# Mutations in an antibody Fv directed at an Acinetobacter FtsK gamma domain-containing protein

This site on the FtsK gamma domain-containing protein from Acinetobacter mixes aromatic and aliphatic side chains with polar and charged ones, across both helices and loops. A binder must cover the nonpolar surface while compensating the polar groups for the water it displaces. All structures and binding outcomes here are computational predictions, not measurements.

Target: MQNNEDLLQQAILFVQEVEHISVSSLQRKFLIGYQQANKLLECLIEDKICAVDFTPHYGHLVYKQGVSDAKNT

Starting Fv: VH: EVQLVQSGAEVKKPGSSVKVSCKASGYTSTNYFDNWVRQAPGQGLEWMGEIDLEDDLIFYAQKFQGRVTITADKSTSTAYMELSSLRSEDTAVYYCARDDVKKLTGELKQYWGQGTTVTVSS VL: DIQMTQSPSSLSASVGDRVTITCRISENILKALAWYQQKPGKAPKLLIYAANKLADGVPSRFSGSGSGTDFTLTISSLQPEDFATYYCQHLAAPPYTFGQGTKLEIK

Co-folded model of the target and the binder:
């Protein structure tokens, strides 16, 4: 069982390869249960790595550098 | 304007199969999800499965795994759901629904067919 | 799998009433929830998606709230055309199951 800090670091790297992230995609990538994947997703949202809003079918938009808020450009 | 038109009502014997079609008109996008939902008389909605038209990835509810086949023909904008080994409890209205999702905004537009009544009786 | 429970299973209300319907989910689904209206003999109609986003053409008297495991559909002032059956559906992970429904009847 990976500790949560190792898993979070791996997730941060993984999301750079995808446009959206979801509980399902984290479960498949890391072979973890729903609750653990959801806690990981909550951490990614808290760290502003992905959006809090849910995109149906796709999950949560992964922020690319300079894209998360048009007002900050 | 998008319209989903399903094939007509069907009466089937137990053990046979049914294939319901769902044709979209007024639709030009190729990136959408087609879902199949059924409703037995007097009962609630039951999700059967979906197909992602971008990559043809399909998910089925486990209850139907092995009996249901969801397919699509992009050239005719028509989705299909085939259910085999029919039983009396498969008597229901079968709906197709299409989800068009904007990836960047999360905006969803959803369209429903009119439903297809399938009756399974001896 | 993710279990869903709607409350109440039925209720009676009068035009002008404020109505709330709840959906409780066995797992934290964040905001991955939709609400539907269905009238007899008709296909379902999407009302709310992503917990609180109003679908196109849906009157503003409908609203959704909640995140996690407890979600609420609210009709702020009930209209005659709102007497129907209402369903929640989760979209967290396949299978995307529906709640059992809530029948809203005229008092």
């Amino acid at each position: 069982m990976q500790n949560n800090e190792d898993l979070l670091q791996q997730a941060i790297l993984f999301v750079q390869e995808v446009e959206h992230i979801s509980v399902s995609s984290l479960q498949r990538k890391f072979l973890i249960g729903y609750q653990q994947a959801n806690k990981l997703l909550e951490c990614l949202i808290e760290d502003k790595i992905c959006a809090v809003d849910f995109t149906p079918h796709y999950g949560h938009l992964v922020y690319k550098q300079g894209v998360s808020d048009a007002k900050n450009t | 304007e998008v319209q989903l038109v399903q094939s007509g009502a069907e009466v089937k014997k137990p053990g046979s199969s049914v294939k319901v079609s769902c044709k979209a008109s007024g639709y030009t996008s190729t990136n959408y999800f087609d879902n199949w939902v059924r409703q037995a008389p007097g009962q609630g909605l039951e999700w059967m499965g979906e197909i992602d038209l971008e990559d043809d990835l399909i998910f089925y509810a486990q209850k139907f795994q092995g009996r249901v086949t969801i397919t699509a023909d992009k050239s005719t904008s028509t989705a299909y759901m085939e259910l085999s080994s029919l039983r009396s409890e498969d008597t229901a209205v079968y709906y197709c629904a299409r989800d068009d999702v904007k990836k960047l905004t999360g905006e969803l537009k959803q369209y429903w067919g009119q439903g297809t009544t399938v009756t399974v009786s001896s | 799998d993710i279990q869903m429970t709607q409350s109440p299973s039925s209720l009676s209300a009068s035009v002008g009433d404020r109505v709330t319907i709840t959906c409780r989910i066995s797992e934290n689904i964040l905001k991955a929830l939709a609400w539907y209206q269905q009238k007899p003999g008709k296909a379902p109609k999407l009302l709310i998606y992503a917990a609180n986003k109003l679908a196109d053409g849906v009157p503003s008297r409908f609203s959704g709230s909640g995140s996690g495991t407890d979600f609420t559909l609210t009709i702020s002032s009930l209209q005659p055309e709102d007497f129907a059956t209402y369903y929640c559906q989760h979209l967290a992970a396949p299978p995307y199951t529906f709640g059992q429904g809530t029948k809203l009847e005229i008092k």

Numbering runs sequentially along each chain, without an antibody scheme. Binder residues are marked heavy or light, and unmarked residues belong to the target. Each design is built on and compared with the current lead, initially the starting Fv, and its mutations carry forward only if it takes the lead.

(1) Light N28R replaces a CDR-L1 asparagine that rests against N38 and hydrogen-bonds to E42 and, through its backbone, to Y34. The mutation is expected to enhance affinity, and this design becomes the current lead. Arginine makes backbone hydrogen bonds to Y34 and N38 and a salt bridge with E42, the likely source of the gain. Light K31 also picks up V52, and light A93 picks up Y34.

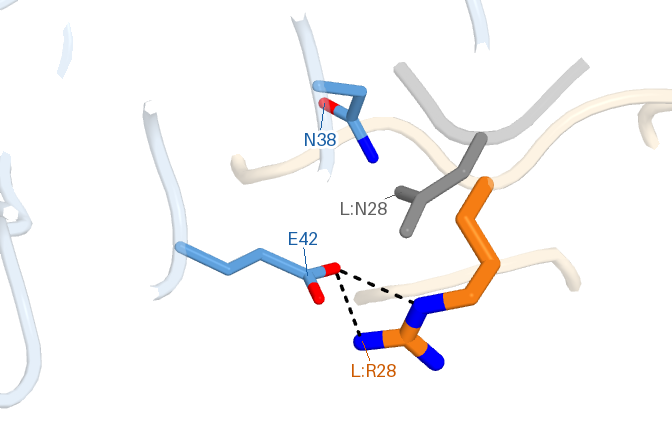
Light N28R beside N38 and E42, with the old side chain gray, the new one orange and target residues blue. In every panel, a dashed line is a polar contact in that particular model; the text goes by what most predictions agree on, which may be fewer bonds.

(2) Heavy D99Q alters the CDR-H3 aspartate that hydrogen-bonds to H57, while light R28P replaces the partner of E42. The pair is predicted to be strongly deleterious. The Fv docks differently, and neither new residue keeps a stable contact. Losing two polar anchors plausibly explains this, though their shares cannot be separated.

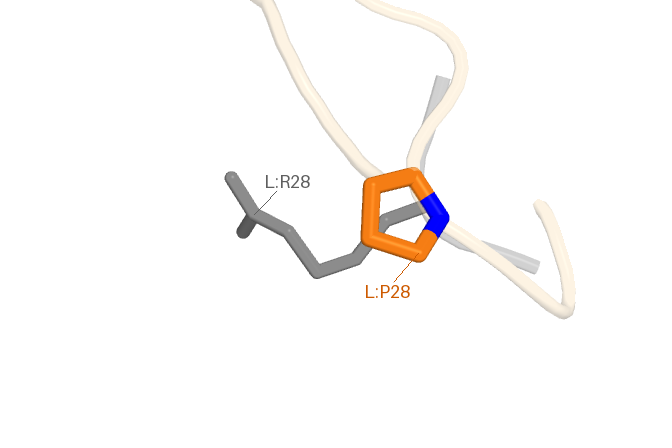
Light R28P, with the old binder superposed on the new pose and no target residue near enough to draw.

(3) Heavy F33M changes a CDR-H1 contact with H57 and Y58, and light L91Y and A92Y change CDR-L3 contacts with F54 and Y34, respectively. Together they are expected to reduce affinity sharply. No reliable binding pose emerges, perhaps because two adjacent tyrosines crowd the target's own rings.

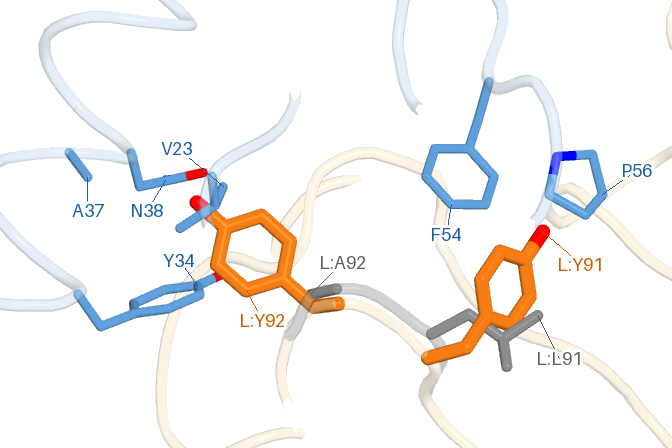
Light A92Y and L91Y, overlaid on the earlier pose, near V23, Y34, N38, F54 and P56.

(4) Heavy D99S, heavy G106V and light K31S replace, in turn, a partner of H57, a CDR-H3 glycine grazing T55 and P56, and a CDR-L1 lysine that touches V52 and pairs with D53. The combination is expected to hurt badly. The complex is poorly defined; lost polar bonds and a less flexible loop could both contribute.

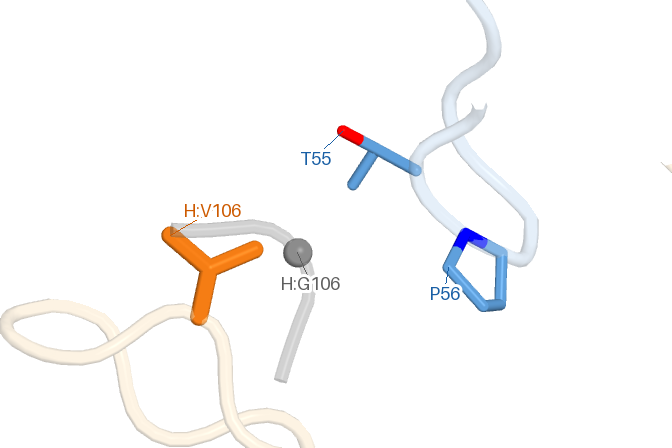
Heavy G106V, overlaid on the earlier pose, beside T55 and P56.

(5) Heavy D99L alone exchanges the aspartate bonded to H57 for a nonpolar residue of similar shape. It is predicted to be highly deleterious. Leucine finds no lasting contact, the pose shifts, and light K31 loses its salt bridge with D53. The aspartate's bond therefore appears to help position the whole Fv.

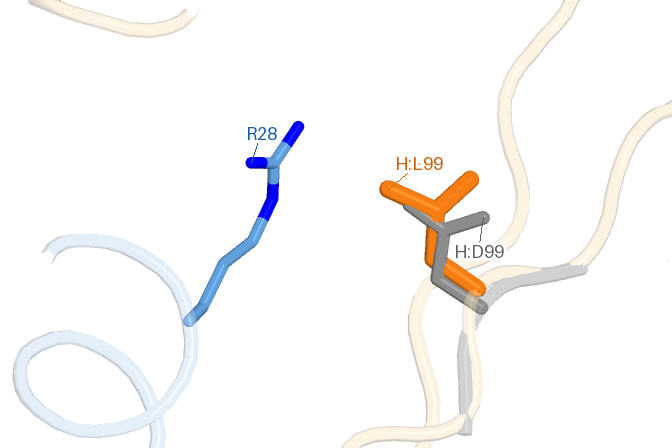
Heavy D99L with target R28, the old binder superposed on the new pose.

(6) Light R28K changes the partner of E42, and light A92I enlarges an alanine lying against Y34. This design is expected to reduce affinity. Lysine keeps the salt bridge and backbone bonds, and isoleucine touches V23 and Y34, but light A93 loses Y34. Crowding in CDR-L3 is one possible cause, although neither mutation is isolated.

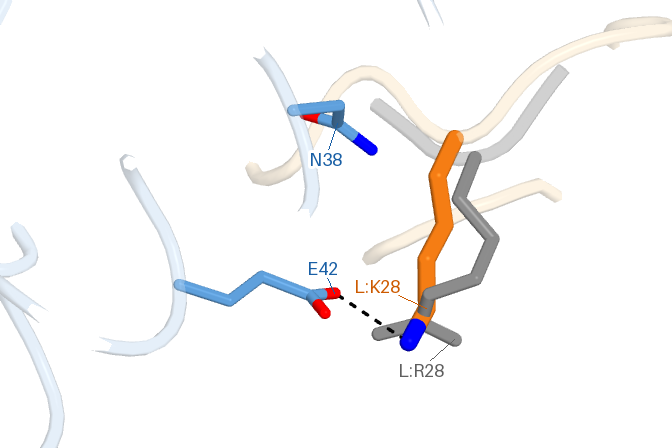
Light R28K beside N38 and E42.

(7) Light I29K puts a charge at a CDR-L1 position that only brushes Y34. It is expected to hurt substantially. The Fv adopts another pose, with lysine against E17. This position commonly points inward in antibodies, so isoleucine may support the loop's shape.

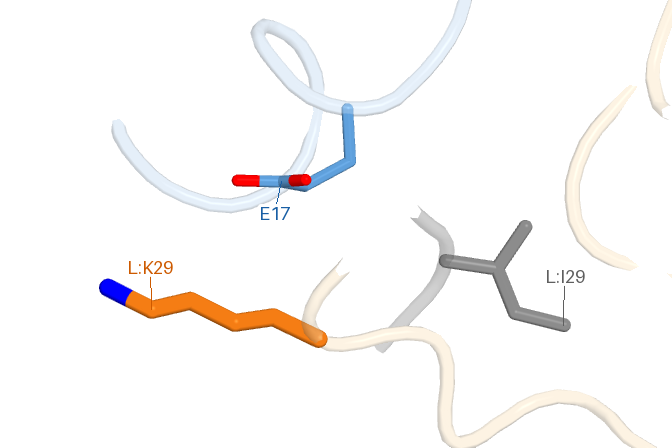
Light I29K with E17, the old binder superposed on the new pose.

(8) Light R28L substitutes a hydrocarbon side chain for the arginine engaging Y34, N38 and E42. The change is expected to reduce affinity greatly. Those contacts disappear, and leucine meets E17 in a shifted pose, suggesting that E42 needs a polar partner here.

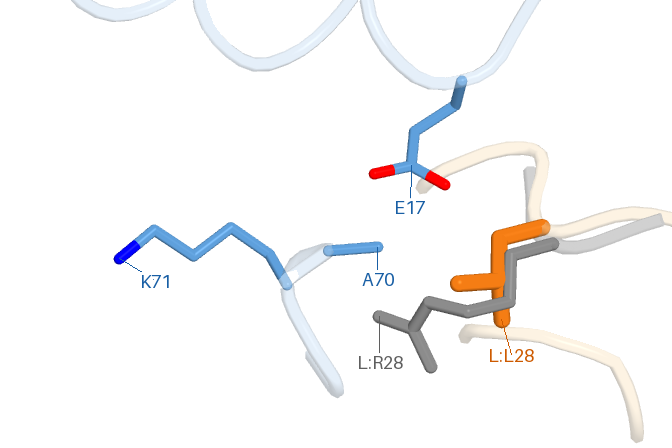
Light R28L with E17, A70 and K71, the old binder superposed on the new pose.

(9) Light R28N returns the partner of E42 to asparagine, while light A32G removes a CDR-L1 methyl group resting on F54. The pair is predicted to be deleterious. A hydrogen bond replaces the E42 salt bridge and glycine scarcely reaches F54, either of which could account for the loss. Light K31 also leaves V52, while light K53 gains a salt bridge with D53.

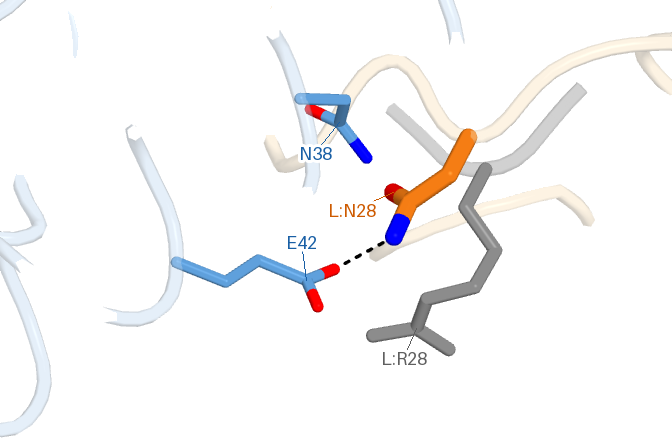
Light R28N beside N38 and E42.

(10) Heavy F33Y adds a hydroxyl to the ring against H57 and Y58, heavy I58T alters a CDR-H2 residue without regular target contact, and light L30I reshapes a CDR-L1 contact with L41, E42 and I45. The set is predicted to be beneficial, and all three enter the current lead. Tyrosine keeps the ring's partners, threonine stays unengaged, and isoleucine additionally reaches H60. The D53 salt bridge passes from light K31 to light K53. Better packing may explain the gain, but no single mutation can be credited.

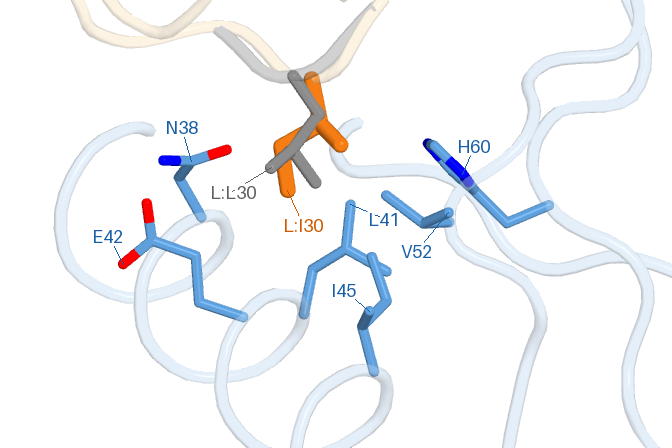
Light L30I among N38, L41, E42, I45, V52 and H60.

(11) Light A32V enlarges the alanine against F54. Affinity is expected to be greatly reduced. The Fv cannot be placed reliably, which suggests too little room for a branched side chain beside this ring.

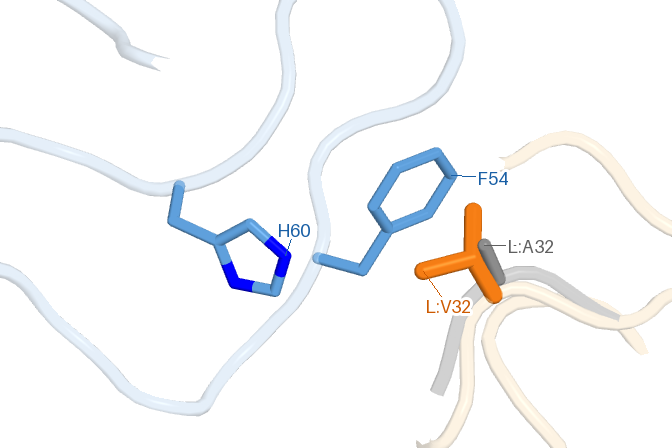
Light A32V, overlaid on the earlier pose, with F54 and H60.

(12) Heavy N35L replaces a CDR-H1 asparagine in marginal contact with H57. This is predicted to be severely deleterious. No well-defined complex results. The amide may support the polar surroundings of H57, but its slight contact does not itself explain the effect.

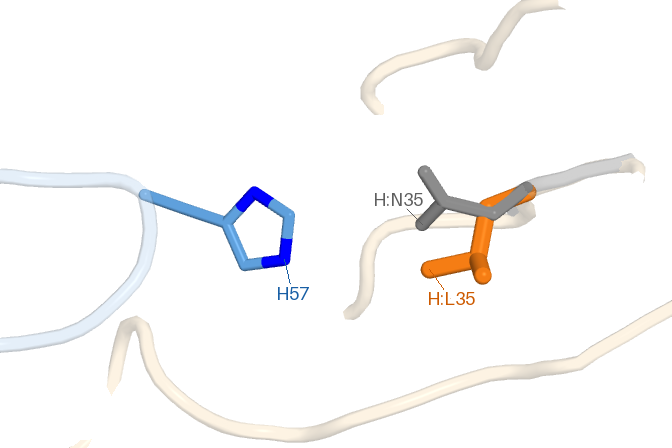
Heavy N35L, overlaid on the earlier pose, with H57.

(13) Light A93I adds bulk to a CDR-L3 alanine touching Y34. It is expected to hurt considerably. The binding mode becomes uncertain, probably because isoleucine does not fit where the loop approaches the target.

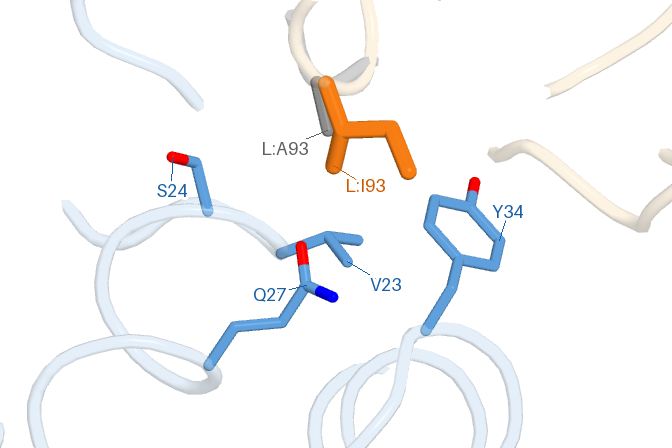
Light A93I, overlaid on the earlier pose, near V23, S24, Q27 and Y34.

(14) Heavy F59Y changes a CDR-H2 ring skimming target R28, heavy V101N makes a CDR-H3 contact with P56 and Y58 polar, and light I29G removes the side chain grazing Y34. The design is predicted to be strongly deleterious. It yields no dependable pose; lost hydrophobic packing and a loosened CDR-L1 are both candidate causes.

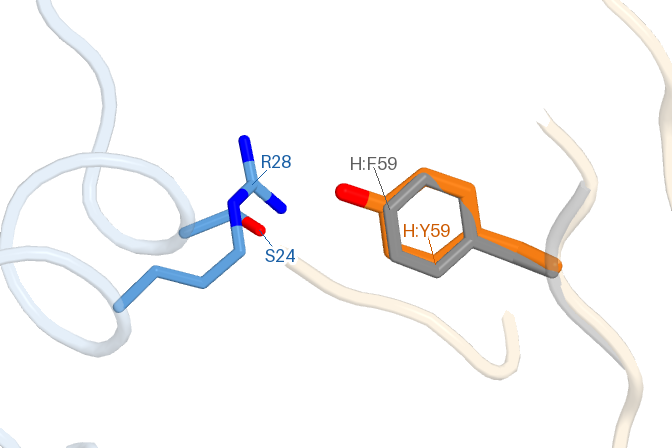
Heavy F59Y, overlaid on the earlier pose, with target S24 and R28.

(15) Heavy L53S changes a CDR-H2 residue with no persistent contact, and light K31R replaces a lysine now only brushing V52, D53 and F54. The pair is expected to help, and the design becomes the current lead. Arginine lies against V52 and forms a salt bridge with D53, while light E27 gains contact with Q35. Serine remains unengaged, so arginine is the likelier contributor, though it is not tested alone.

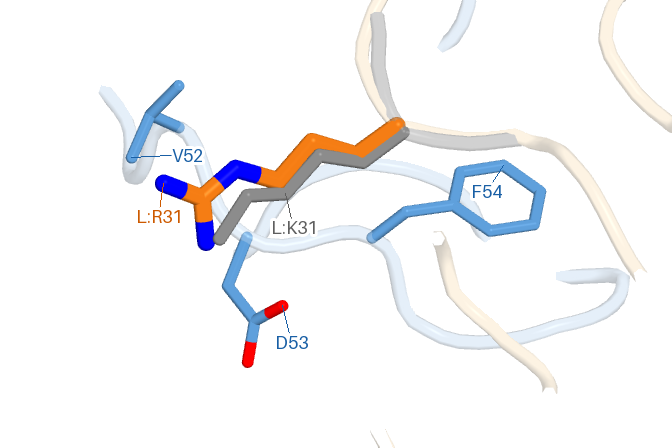
Light K31R beside V52, D53 and F54.

(16) Heavy V101R and the framework mutation light Y49R replace residues covering P56, the former also touching Y58, while light L91F enlarges a contact with F54. These mutations are expected to reduce affinity drastically. No credible pose is found, possibly reflecting charge against a nonpolar surface or excess bulk beside F54.

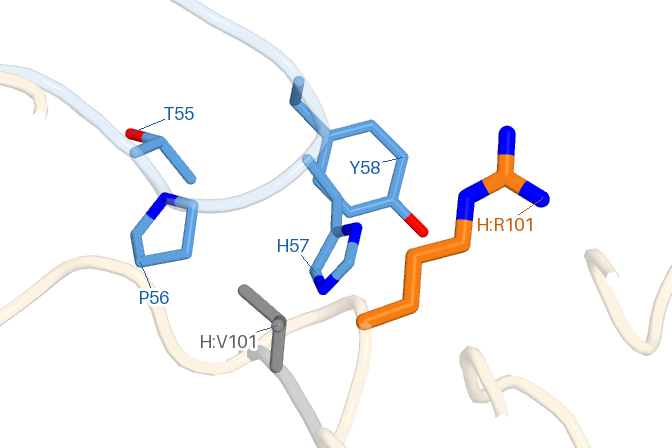
Heavy V101R, overlaid on the earlier pose, near T55, P56, H57 and Y58.

(17) Heavy L108Y alters a CDR-H3 contact with P56, and light A92P places proline beside Y34. The combination is expected to hurt. Tyrosine retains P56, proline touches V23 and Y34 and makes a backbone-to-backbone hydrogen bond with S24, and light A93 also reaches S24. However, heavy Y33 loses Y58 and heavy E50 loses its hydrogen bond to H57, which may outweigh the additions.

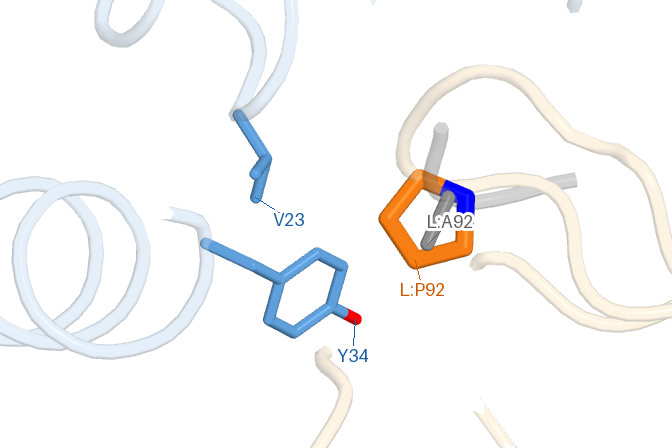
Light A92P beside V23 and Y34.

(18) Heavy Y33K replaces the ring against H57 and Y58, and light I30K replaces the isoleucine among L41, E42, I45 and H60. The result is predicted to be highly deleterious. Light K30 gains a salt bridge with E42 but loses H60, and heavy K33 keeps only H57. The heavy E50 bond to H57 and the light E27 contact with Q35 also disappear. The added ion pair apparently cannot offset these losses.

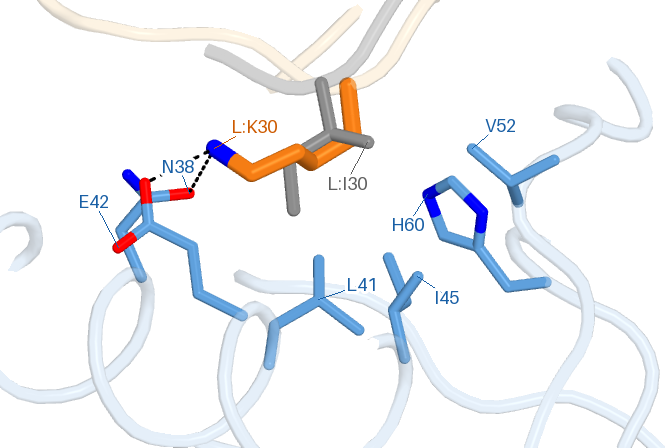
Light I30K among N38, L41, E42, I45, V52 and H60.

The best design overall is design 15, which is expected to enhance affinity greatly over the starting Fv. It carries heavy F33Y, L53S and I58T and light N28R, L30I and K31R.

Final Fv: VH: EVQLVQSGAEVKKPGSSVKVSCKASGYTSTNYYDNWVRQAPGQGLEWMGEIDSEDDLTFYAQKFQGRVTITADKSTSTAYMELSSLRSEDTAVYYCARDDVKKLTGELKQYWGQGTTVTVSS VL: DIQMTQSPSSLSASVGDRVTITCRISERIIRALAWYQQKPGKAPKLLIYAANKLADGVPSRFSGSGSGTDFTLTISSLQPEDFATYYCQHLAAPPYTFGQGTKLEIK

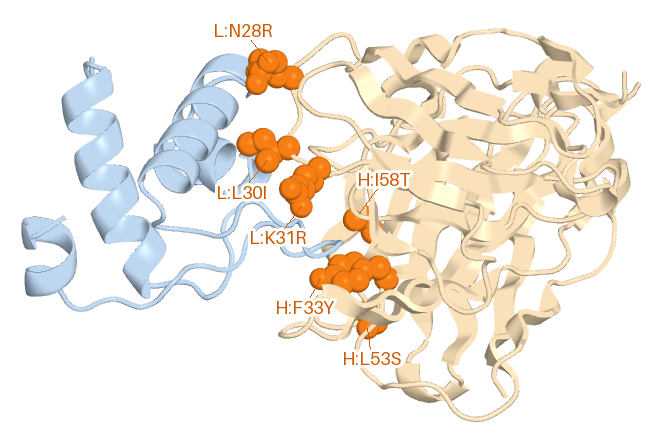
The final complex, with the target pale blue, the binder pale orange and side chains that differ from the start as orange spheres.

The predictions favor a binder that matches each patch of this site separately. The acidic E42 and D53 suit arginines at light 28 and 31, while H57 suits hydrogen bonds from heavy E50 and D99, with an aromatic ring at heavy 33 spanning H57 and Y58. Uncharged packing is favored from light I30 against L41, I45 and H60, from light L91 against F54, and from heavy V101, heavy L108 and light Y49 around P56, although the evidence for these comes from modelled contacts and combined mutations. Beside the rings of F54 and Y34, alanine is preferred at light 32 and 93, and probably at light 92.

The predictions disfavor added bulk at those alanines, nonpolar replacements for the partners of E42 and H57, and, less certainly, charges at the packing positions. They also favor retaining light I29 and heavy N35, which hardly touch the target but may support the residues that do. A new contact is worth pursuing only if the existing ones, especially those around H57, survive it.